# Fitting a minibinder to a universal stress protein

An arginine on a protein surface offers a binder both a charged tip and a hydrocarbon stem. The site considered here, on a universal stress protein from Actinomycetes, mixes several arginines with an aspartate, nonpolar side chains and exposed backbone. The problem is to decide which kind of chemistry each position of an 81-residue minibinder should present in return.

Target sequence: MRRCLVLANQTLGGSRLLEAIQQRMAARQHEFYVVVPATPVAHQERATVGNGTSTDPARAVAAQRLTDTLDQIRGLGAAADGEVGDPDPLQAVRLALRRFAADEVVVSTLRRGVSRWLRADLPSRIERSFGLPVEHVIGESGSD

Starting binder sequence: NIPLYNALYRRYLREKKGSRPAALASLYRIYRYFAARYRAARDAAEETADGEERARLEREKRYWDDKYESADDFIIVVENQ

Predicted starting complex, target first:
Amino acid sequence: MRRCLVLANQTLGGSRLLEAIQQRMAARQHEFYVVVPATPVAHQERATVGNGTSTDPARAVAAQRLTDTLDQIRGLGAAADGEVGDPDPLQAVRLALRRFAADEVVVSTLRRGVSRWLRADLPSRIERSFGLPVEHVIGESGSD
Amino acid sequence: NIPLYNALYRRYLREKKGSRPAALASLYRIYRYFAARYRAARDAAEETADGEERARLEREKRYWDDKYESADDFIIVVENQ
């Protein structure tokens, strides 16, 4: 059994994430834990909130993305669970690792070069801090 | 274990000429060792069906879990200073 932590941003994950999941399942038995950090959402994504940022809308968007991702992974036949995490993705990973001692991490973003996580060198920081291999999966910009 | 880790962190700071990033790297090395021992005990327990040996491995797993949680708690304290 291998345990894979999936760190996903609040934007919709593409088929690239599901392909990475399928490749792992094809190689051996896996269990997945999905963490969606509750980062502040863009103004246009908020339904009723004014100009300020709010963790309630951010958590609601993250929770919906988490639910959708878990349903898709479970639909592939894999064991999956997850959580909405801290807005800081490194903290979200740290707290998730207390509940789910993963063997590896997949970082899933939709667009290369624009990701705040990539600019912060998040994949390298995860690898150095927690001693786990990290794969960064980037969604296709053309499917946007 | 907070006083122990605090003394250890202060020692690393002296050895690393006051470099917080270098001293933190040493604490993360300890954390990674404990986490690796936890994962090894977990995996061994999962492969064992025997009641007595399995129970021993579960105790070992809990031992390493406590240690790596303690190290993680202390690292959080240092990083928030």
């Amino acid at each position: 059994m291998r345990r894979c932590l999936v760190l996903a941003n609040q934007t919709l994950g593409g088929s690239r994430l599901l392909e990475a999941i399928q490749q792992r399942m094809a190689a051996r038995q896996h269990e997945f834990y999905v963490v969606v950090p509750a980062t502040p959402v863009a103004h246009q994504e908020r339904a009723t909130v004014g100009n300020g940022t709010s963790t309630d809308p951010a958590r609601a968007v993250a929770a919906q993305r988490l639910t959708d991702t878990l349903d898709q992974i479970r639909g592939l036949g894999a064991a999956a669970d997850g959580e909405v995490g801290d807005p800081d993705p490194l903290q979200a990973v740290r707290l998730a690792l207390r509940r789910f001692a993963a063997d590896e991490v997949v970082v899933s973003t939709l667009r290369r070069g624009v990701s705040r996580w990539l600019r912060a060198d998040l994949p390298s920081r995860i690898e150095r801090s927690f001693g786990l291999p990290v794969e960064h999966v980037i969604g296709e910009s053309g499917s946007d | 274990n907070i006083p122990l880790y605090n003394a250890l962190y202060r020692r690393y700071l002296r050895e690393k000429k006051g470099s917080r990033p270098a001293a933190l790297a040493s604490l993360y090395r300890i954390y990674r060792y404990f986490a690796a021992r936890y994962r090894a005990a977990r995996d061994a327990a999962e492969e064992t069906a025997d009641g007595e040996e399995r129970a021993r491995l579960e105790r070992e797993k809990r031992y390493w879990d406590d240690k790596y949680e303690s190290a993680d708690d202390f690292i959080i304290v240092v990083e928030n200073q």

All structures and effects on binding described here are computed predictions, and none comes from an experiment. Each mutant carries one replacement in the binder and is compared with the parent, meaning the best design up to that point.

## Helix 3 and the target's Arg94 to Arg98 stretch

The first mutant changes Asp72 to Tyr in the binder's helix 3. The aspartate lies against target Arg94 and forms salt bridges with both Arg94 and Arg98. The replacement is predicted to destabilize the complex greatly, so Asp72 stays. No reliable bound arrangement emerges, possibly because a rigid aromatic ring is too bulky this close to the target helix.

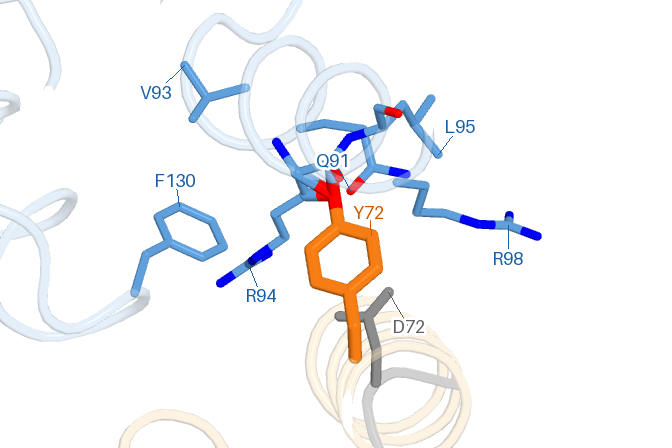
Asp72 to Tyr, with the old side chain in gray, the new one in orange, and target residues including Arg94 and Arg98 in blue. The close-ups each come from a single predicted structure, whose polar contacts are dashed; a bond that most other predictions lack is treated as absent in the text.

One turn earlier, binder Tyr68 donates a hydrogen bond to the backbone of target Leu97. Changing Tyr68 to Arg is predicted to be strongly beneficial, and this mutant becomes the parent. Arginine bonds to the same backbone, so the contacts alone do not explain the gain. A flexible, positively charged donor may suit the carbonyl oxygen better than a hydroxyl on a stiff ring.

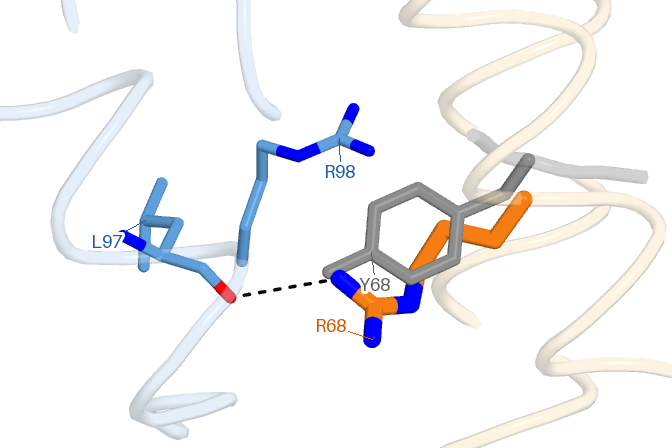
Tyr68 to Arg beside target Leu97 and Arg98.

## Charged side chains of helices 2 and 3

In helix 2, the replacement of Glu46 to Pro alters a residue that forms a salt bridge with Arg3 on a target strand. It is predicted to be highly deleterious and is dropped. The mutant cannot be placed on the target with confidence. Proline removes both the negative charge and a backbone hydrogen bond donor, so it probably disturbs the helix as well as the ion pair.

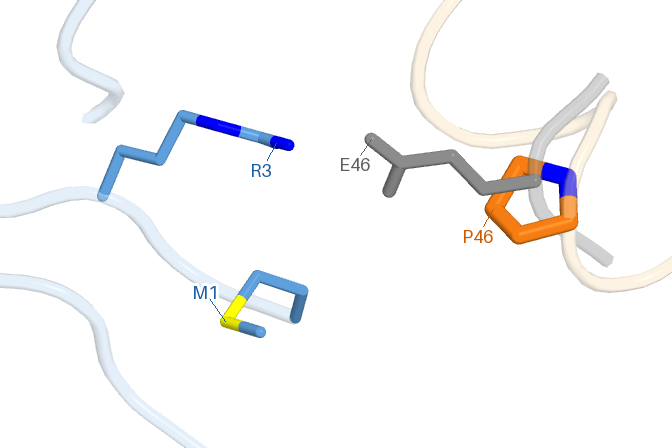
Glu46 to Pro, overlaid on the parent's pose, near target Met1 and Arg3.

The next mutant takes Lys61 to Tyr, at a helix 3 position with no consistent target contact. It is predicted to destabilize the complex severely, and the parent keeps its lysine. Tyrosine makes no lasting contact either, although binder Arg39 now hydrogen bonds to the backbone of target Gly131 and rests on Leu132. These added contacts do not explain the loss.

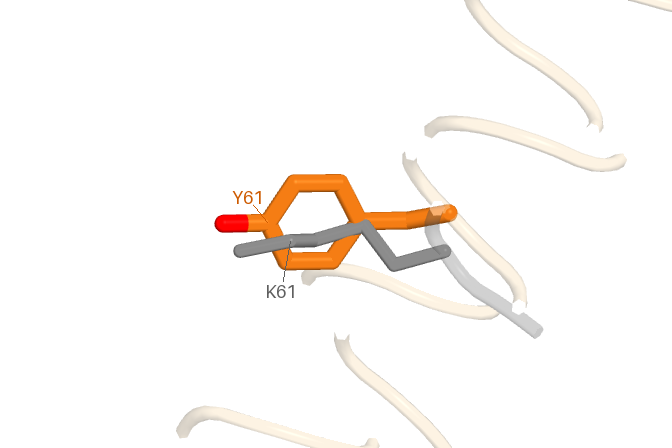
Lys61 to Tyr, with no target residue near enough to be shown.

Changing Asp72 to Glu lengthens the acid that pairs with target Arg94 and Arg98 by one methylene group. The effect is predicted to be neutral, and the parent is unchanged. Glutamate lies against both arginines but forms a salt bridge only with Arg98. The extra packing may offset the lost ion pair.

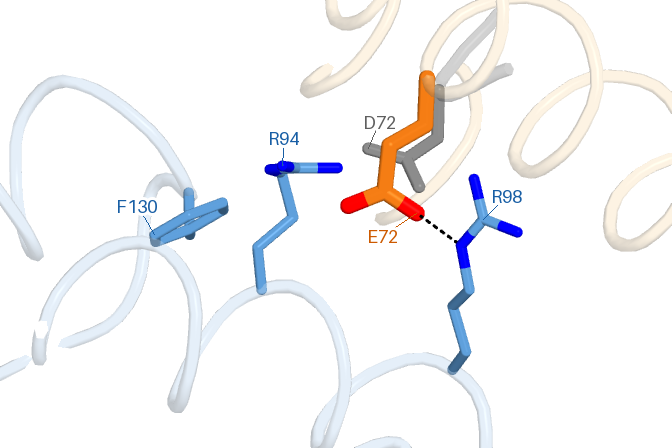
Asp72 to Glu with target Arg94, Arg98 and Phe130.

Binder Arg42, in helix 2, forms a salt bridge with target Asp103, hydrogen bonds to the backbone of Ala101, and leans on Arg3 despite their like charges. Replacing it, Arg42 to Lys, is predicted to be strongly deleterious, so arginine remains. No convincing binding mode is found. Lysine preserves the charge, which suggests that the broad, flat guanidinium group is needed to serve several partners at once.

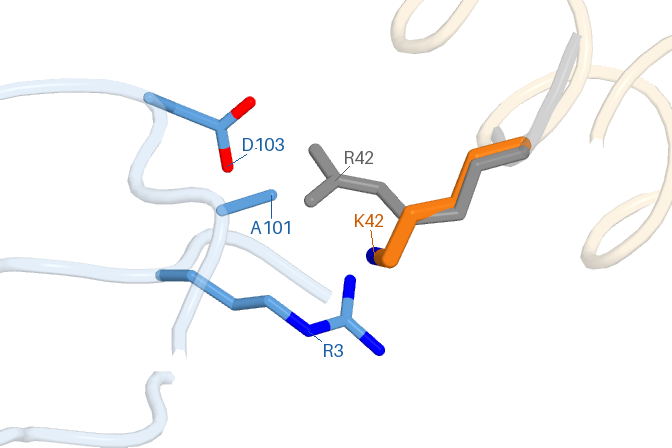
Arg42 to Lys, superimposed on the parent's pose, with target Arg3, Ala101 and Asp103.

Earlier in the same helix comes Arg32 to Tyr. This arginine runs along target Ser129, Phe130 and Gly131 and hydrogen bonds to the backbone of Arg128. The change is predicted to destabilize the complex markedly and is not kept. The binder's placement becomes uncertain, perhaps because a ring cannot follow the end of the target helix and still reach its carbonyl oxygen.

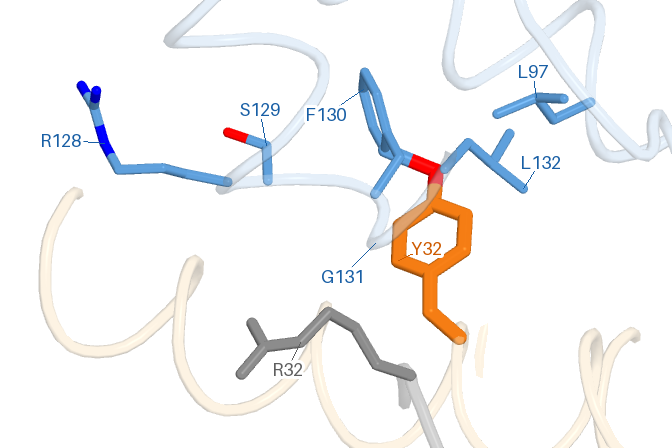
Arg32 to Tyr beside target Leu97 and the segment from Arg128 to Leu132.

## The surface around target Arg94, Leu97 and Arg98

Ile76, in binder helix 3, rests against target Arg94. Enlarging it, Ile76 to Trp, is predicted to leave the stability of the complex about the same, and isoleucine is retained. Tryptophan covers the same arginine, while the backbone of binder Asp72 gains a hydrogen bond to it. There seems to be room for a large ring here, but little reward.

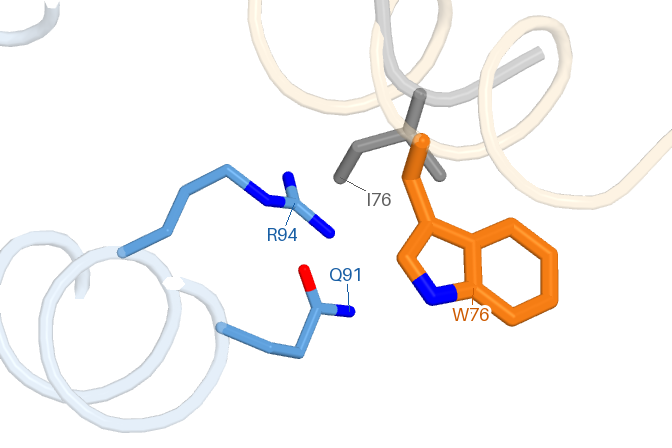
Ile76 to Trp near target Gln91 and Arg94.

Also in helix 3, Glu69 to Leu replaces an acid that only grazes target Arg98. This is predicted to stabilize the complex, and Leu69 joins Arg68 in the parent. Leucine packs against Arg98, and its backbone accepts a hydrogen bond from that residue. A nonpolar side chain that meets the arginine is plausibly worth more than an opposite charge that hardly engages it.

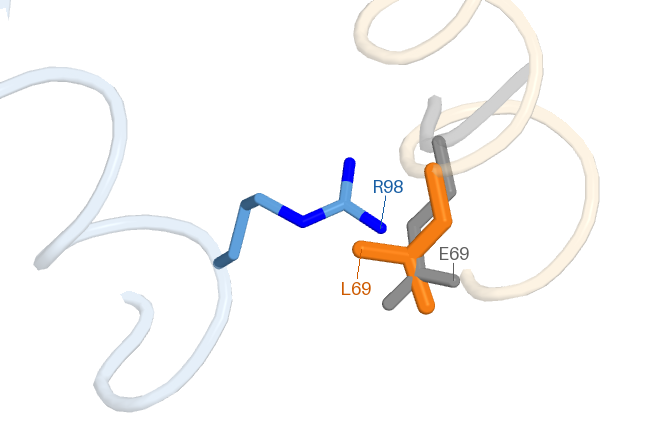
Glu69 to Leu next to target Arg98.

With Ile76 to Phe, a smaller aromatic ring takes the place of the isoleucine on target Arg94. The replacement is predicted to be neutral and is not carried forward. Phenylalanine keeps that contact, as tryptophan does, so several large hydrophobic shapes appear to serve equally well.

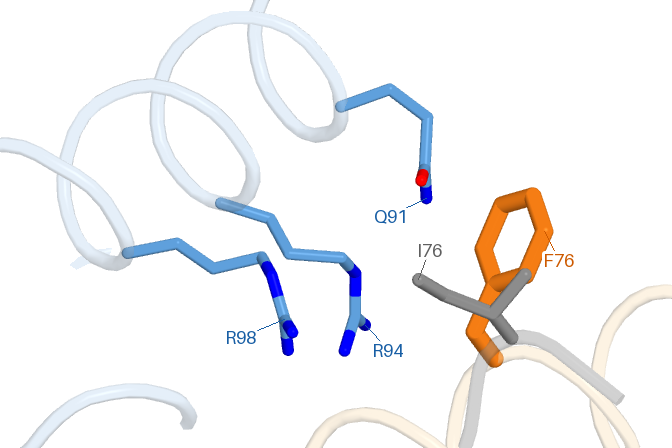
Ile76 to Phe with target Gln91, Arg94 and Arg98.

Changing Arg68 to Tyr restores the starting residue where the binder hydrogen bonds to the backbone of target Leu97, now with Leu69 alongside. The reversal is predicted to be highly deleterious, and Arg68 stays. Tyrosine still makes the bond, and binder Tyr28 gains one to target Arg94, so the contacts again leave the difference unexplained. The preference for arginine holds with either neighbor at position 69.

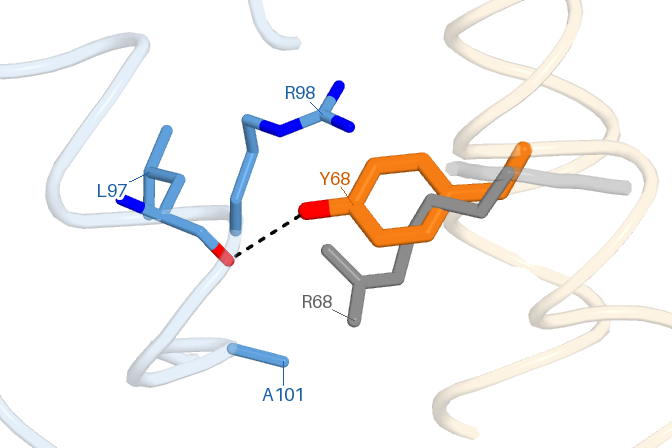
Arg68 to Tyr beside target Leu97, Arg98 and Ala101.

From helix 2, binder Tyr31 meets the ring of target Phe130. The mutant carrying Tyr31 to Trp is predicted to form a complex about as stable as the parent's, so tyrosine is kept. The indole reaches target Leu97 as well as Phe130, and binder Arg68 adds a hydrogen bond to the backbone of target Arg98. Tyrosine may already supply most of the useful packing.

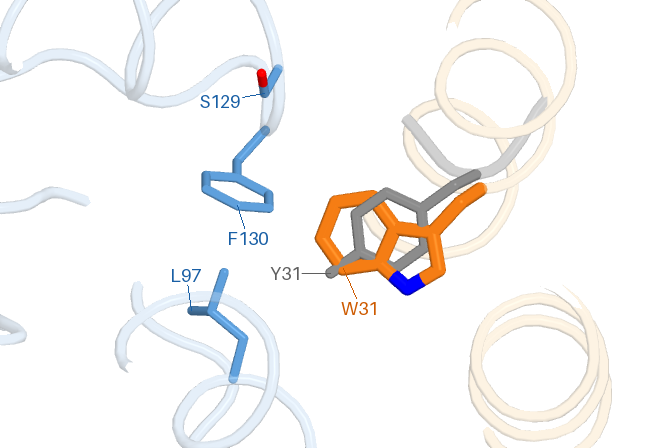
Tyr31 to Trp with target Leu97, Ser129 and Phe130.

## The edges of the interface

Glu46 to Gln swaps the acid paired with target Arg3 for an amide of similar size. The replacement is predicted to be deleterious and is set aside. Glutamine only brushes Arg3. Because it suits a helix, it points more directly than proline does to the likely value of the negative charge.

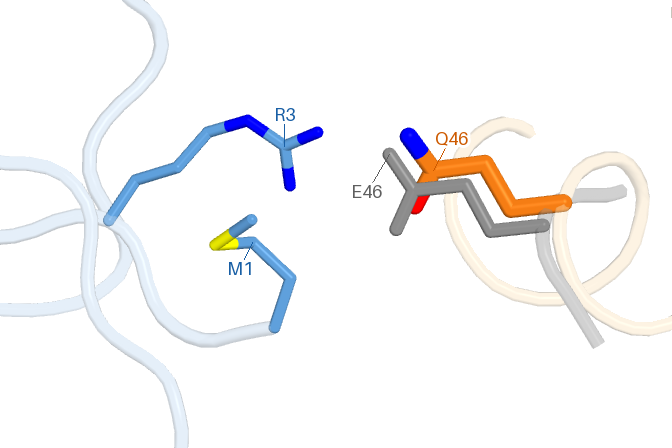
Glu46 to Gln near target Met1 and Arg3.

Near the binder's C terminus, Asn80 has no stable partner on the target. Shortening it, Asn80 to Ser, is predicted to be neutral, and the parent stands. Serine finds no partner either, as might be expected just outside the interface.

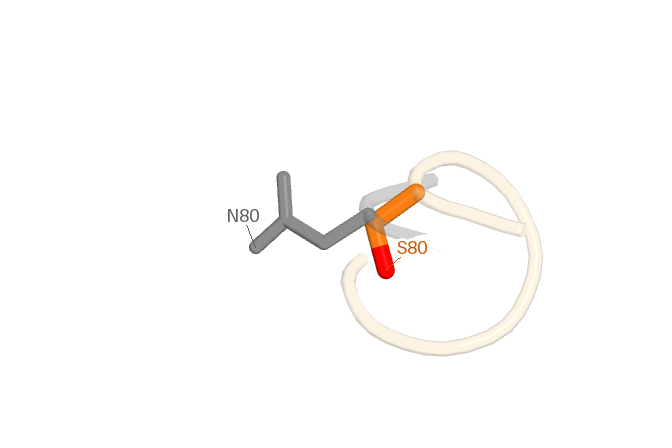
Asn80 to Ser, with no target residue within drawing range.

## Side chains facing the target helices

In the current parent, binder Asp72 both packs and forms salt bridges with target Arg94 and Arg98. Changing Asp72 to Leu is predicted to be beneficial, and the mutant becomes the parent. Leucine gives up the ion pairs but touches both arginines and target Leu97. Nearby, binder Tyr28 hydrogen bonds to target Arg94, binder Asp73 settles against target Arg98, and binder Ile76 reaches target Leu95. A compact nonpolar group probably fits among the arginine stems in a way that tyrosine cannot.

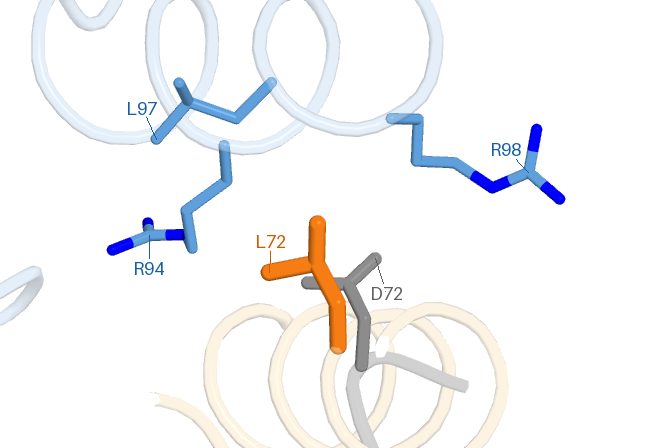
Asp72 to Leu among target Arg94, Leu97 and Arg98.

Leu72 to Lys then puts a long, basic side chain where leucine contacts target Arg94, Leu97 and Arg98. It is predicted to destabilize the complex greatly, and leucine remains. The model yields no dependable bound structure. Repulsion from the two arginines and the cost of partly burying an amine are likely causes.

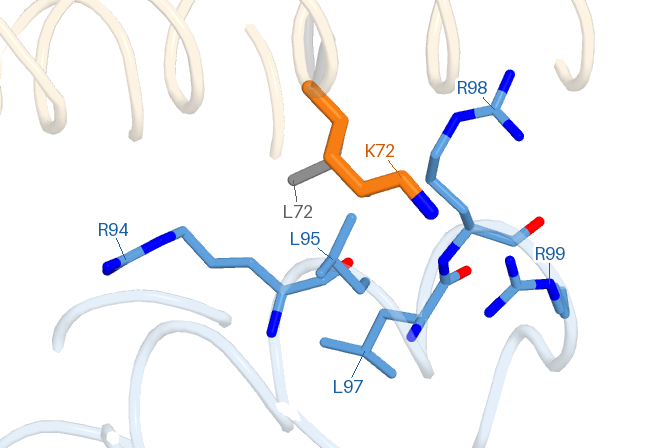
Leu72 to Lys, laid over the parent's pose, with target residues including Arg94, Leu97 and Arg98.

Asn80 to Ser comes up again in this parent, where the asparagine makes glancing contact with target Gln91. No appreciable change in stability is predicted, and Asn80 stays. Serine touches Gln91 just as lightly, which suggests that the contact contributes little.

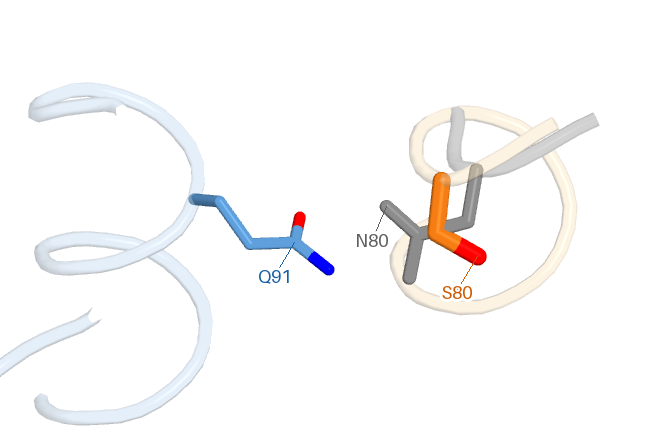
Asn80 to Ser near target Gln91.

Binder Asp73, in helix 3, lies against target Arg98 and forms a salt bridge with it. Extending it, Asp73 to Glu, is predicted to be neutral and is not adopted. Glutamate keeps the salt bridge without the packing, so an acid of either length seems adequate.

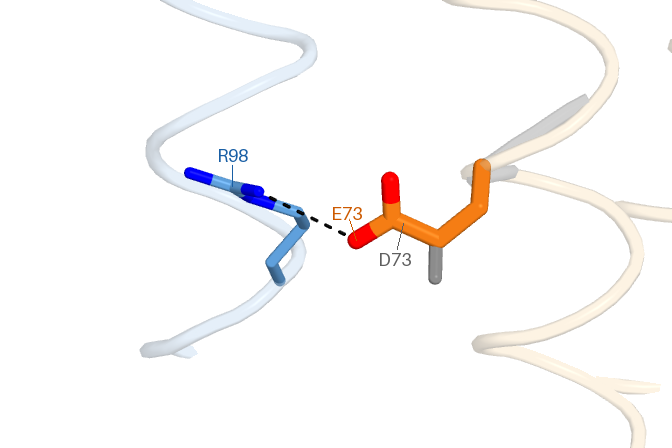
Asp73 to Glu beside target Arg98.

In helix 2, Tyr28 to Ser changes a residue that hydrogen bonds to target Arg94 while resting on Ser129 and Phe130. The replacement is predicted to destabilize the complex, and tyrosine is retained. Serine scarcely reaches Ser129, and binder Arg32 loses its hydrogen bond to that residue's backbone, although binder Ile75 gains contact with target Arg94. The ring probably provides both packing and the reach to link two parts of the target.

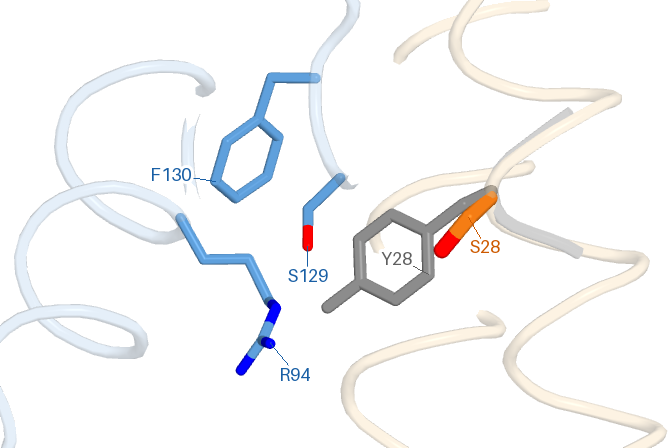
Tyr28 to Ser with target Arg94, Ser129 and Phe130.

## The interface as a whole

The best design of the series carries Tyr68 to Arg, Glu69 to Leu and Asp72 to Leu, all in helix 3. It is predicted to form a much more stable complex than the starting binder, and its interface is modelled with confidence.

Final binder sequence: NIPLYNALYRRYLREKKGSRPAALASLYRIYRYFAARYRAARDAAEETADGEERARLEREKRYWDDKRLSALDFIIVVENQ

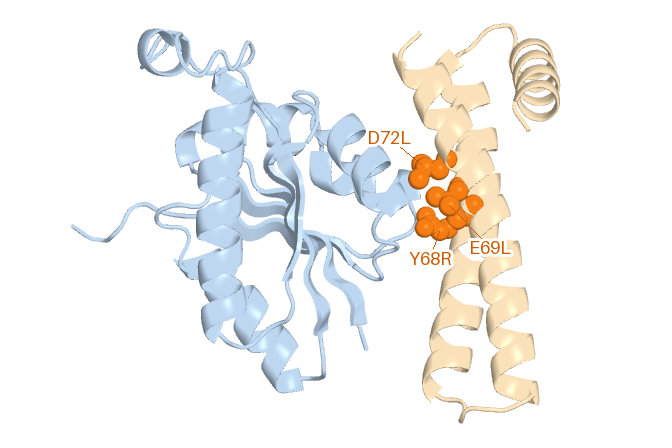
The final complex, with the target in pale blue, the binder in pale orange, and side chains that differ from the start as orange spheres.

On binder helix 3, the predictions favor arginine at position 68, directed at the backbone of target Leu97, and leucines at 69 and 72, packed against the target's Arg94 to Arg98 stretch. Acids at binder positions 73 and 79 pair with those target arginines, and either aspartate or glutamate serves at 73. Position 76 accepts isoleucine, phenylalanine or tryptophan, while position 80 appears to matter little.

On binder helix 2, they favor tyrosine at 28 and tyrosine or tryptophan at 31 beside target Phe130. They also favor arginines at 32 and 42, which bond to exposed target backbone, with Arg42 additionally pairing with target Asp103, and glutamate at 46 opposite target Arg3.

The predictions argue against tyrosine or lysine at 72, tyrosine at 32, 61 or 68, lysine at 42, proline or glutamine at 46, and serine at 28. Overall, they favor a binder that meets this target's exposed carbonyls with arginine and covers its arginine stems with compact nonpolar side chains, keeping acids close by for the charged tips.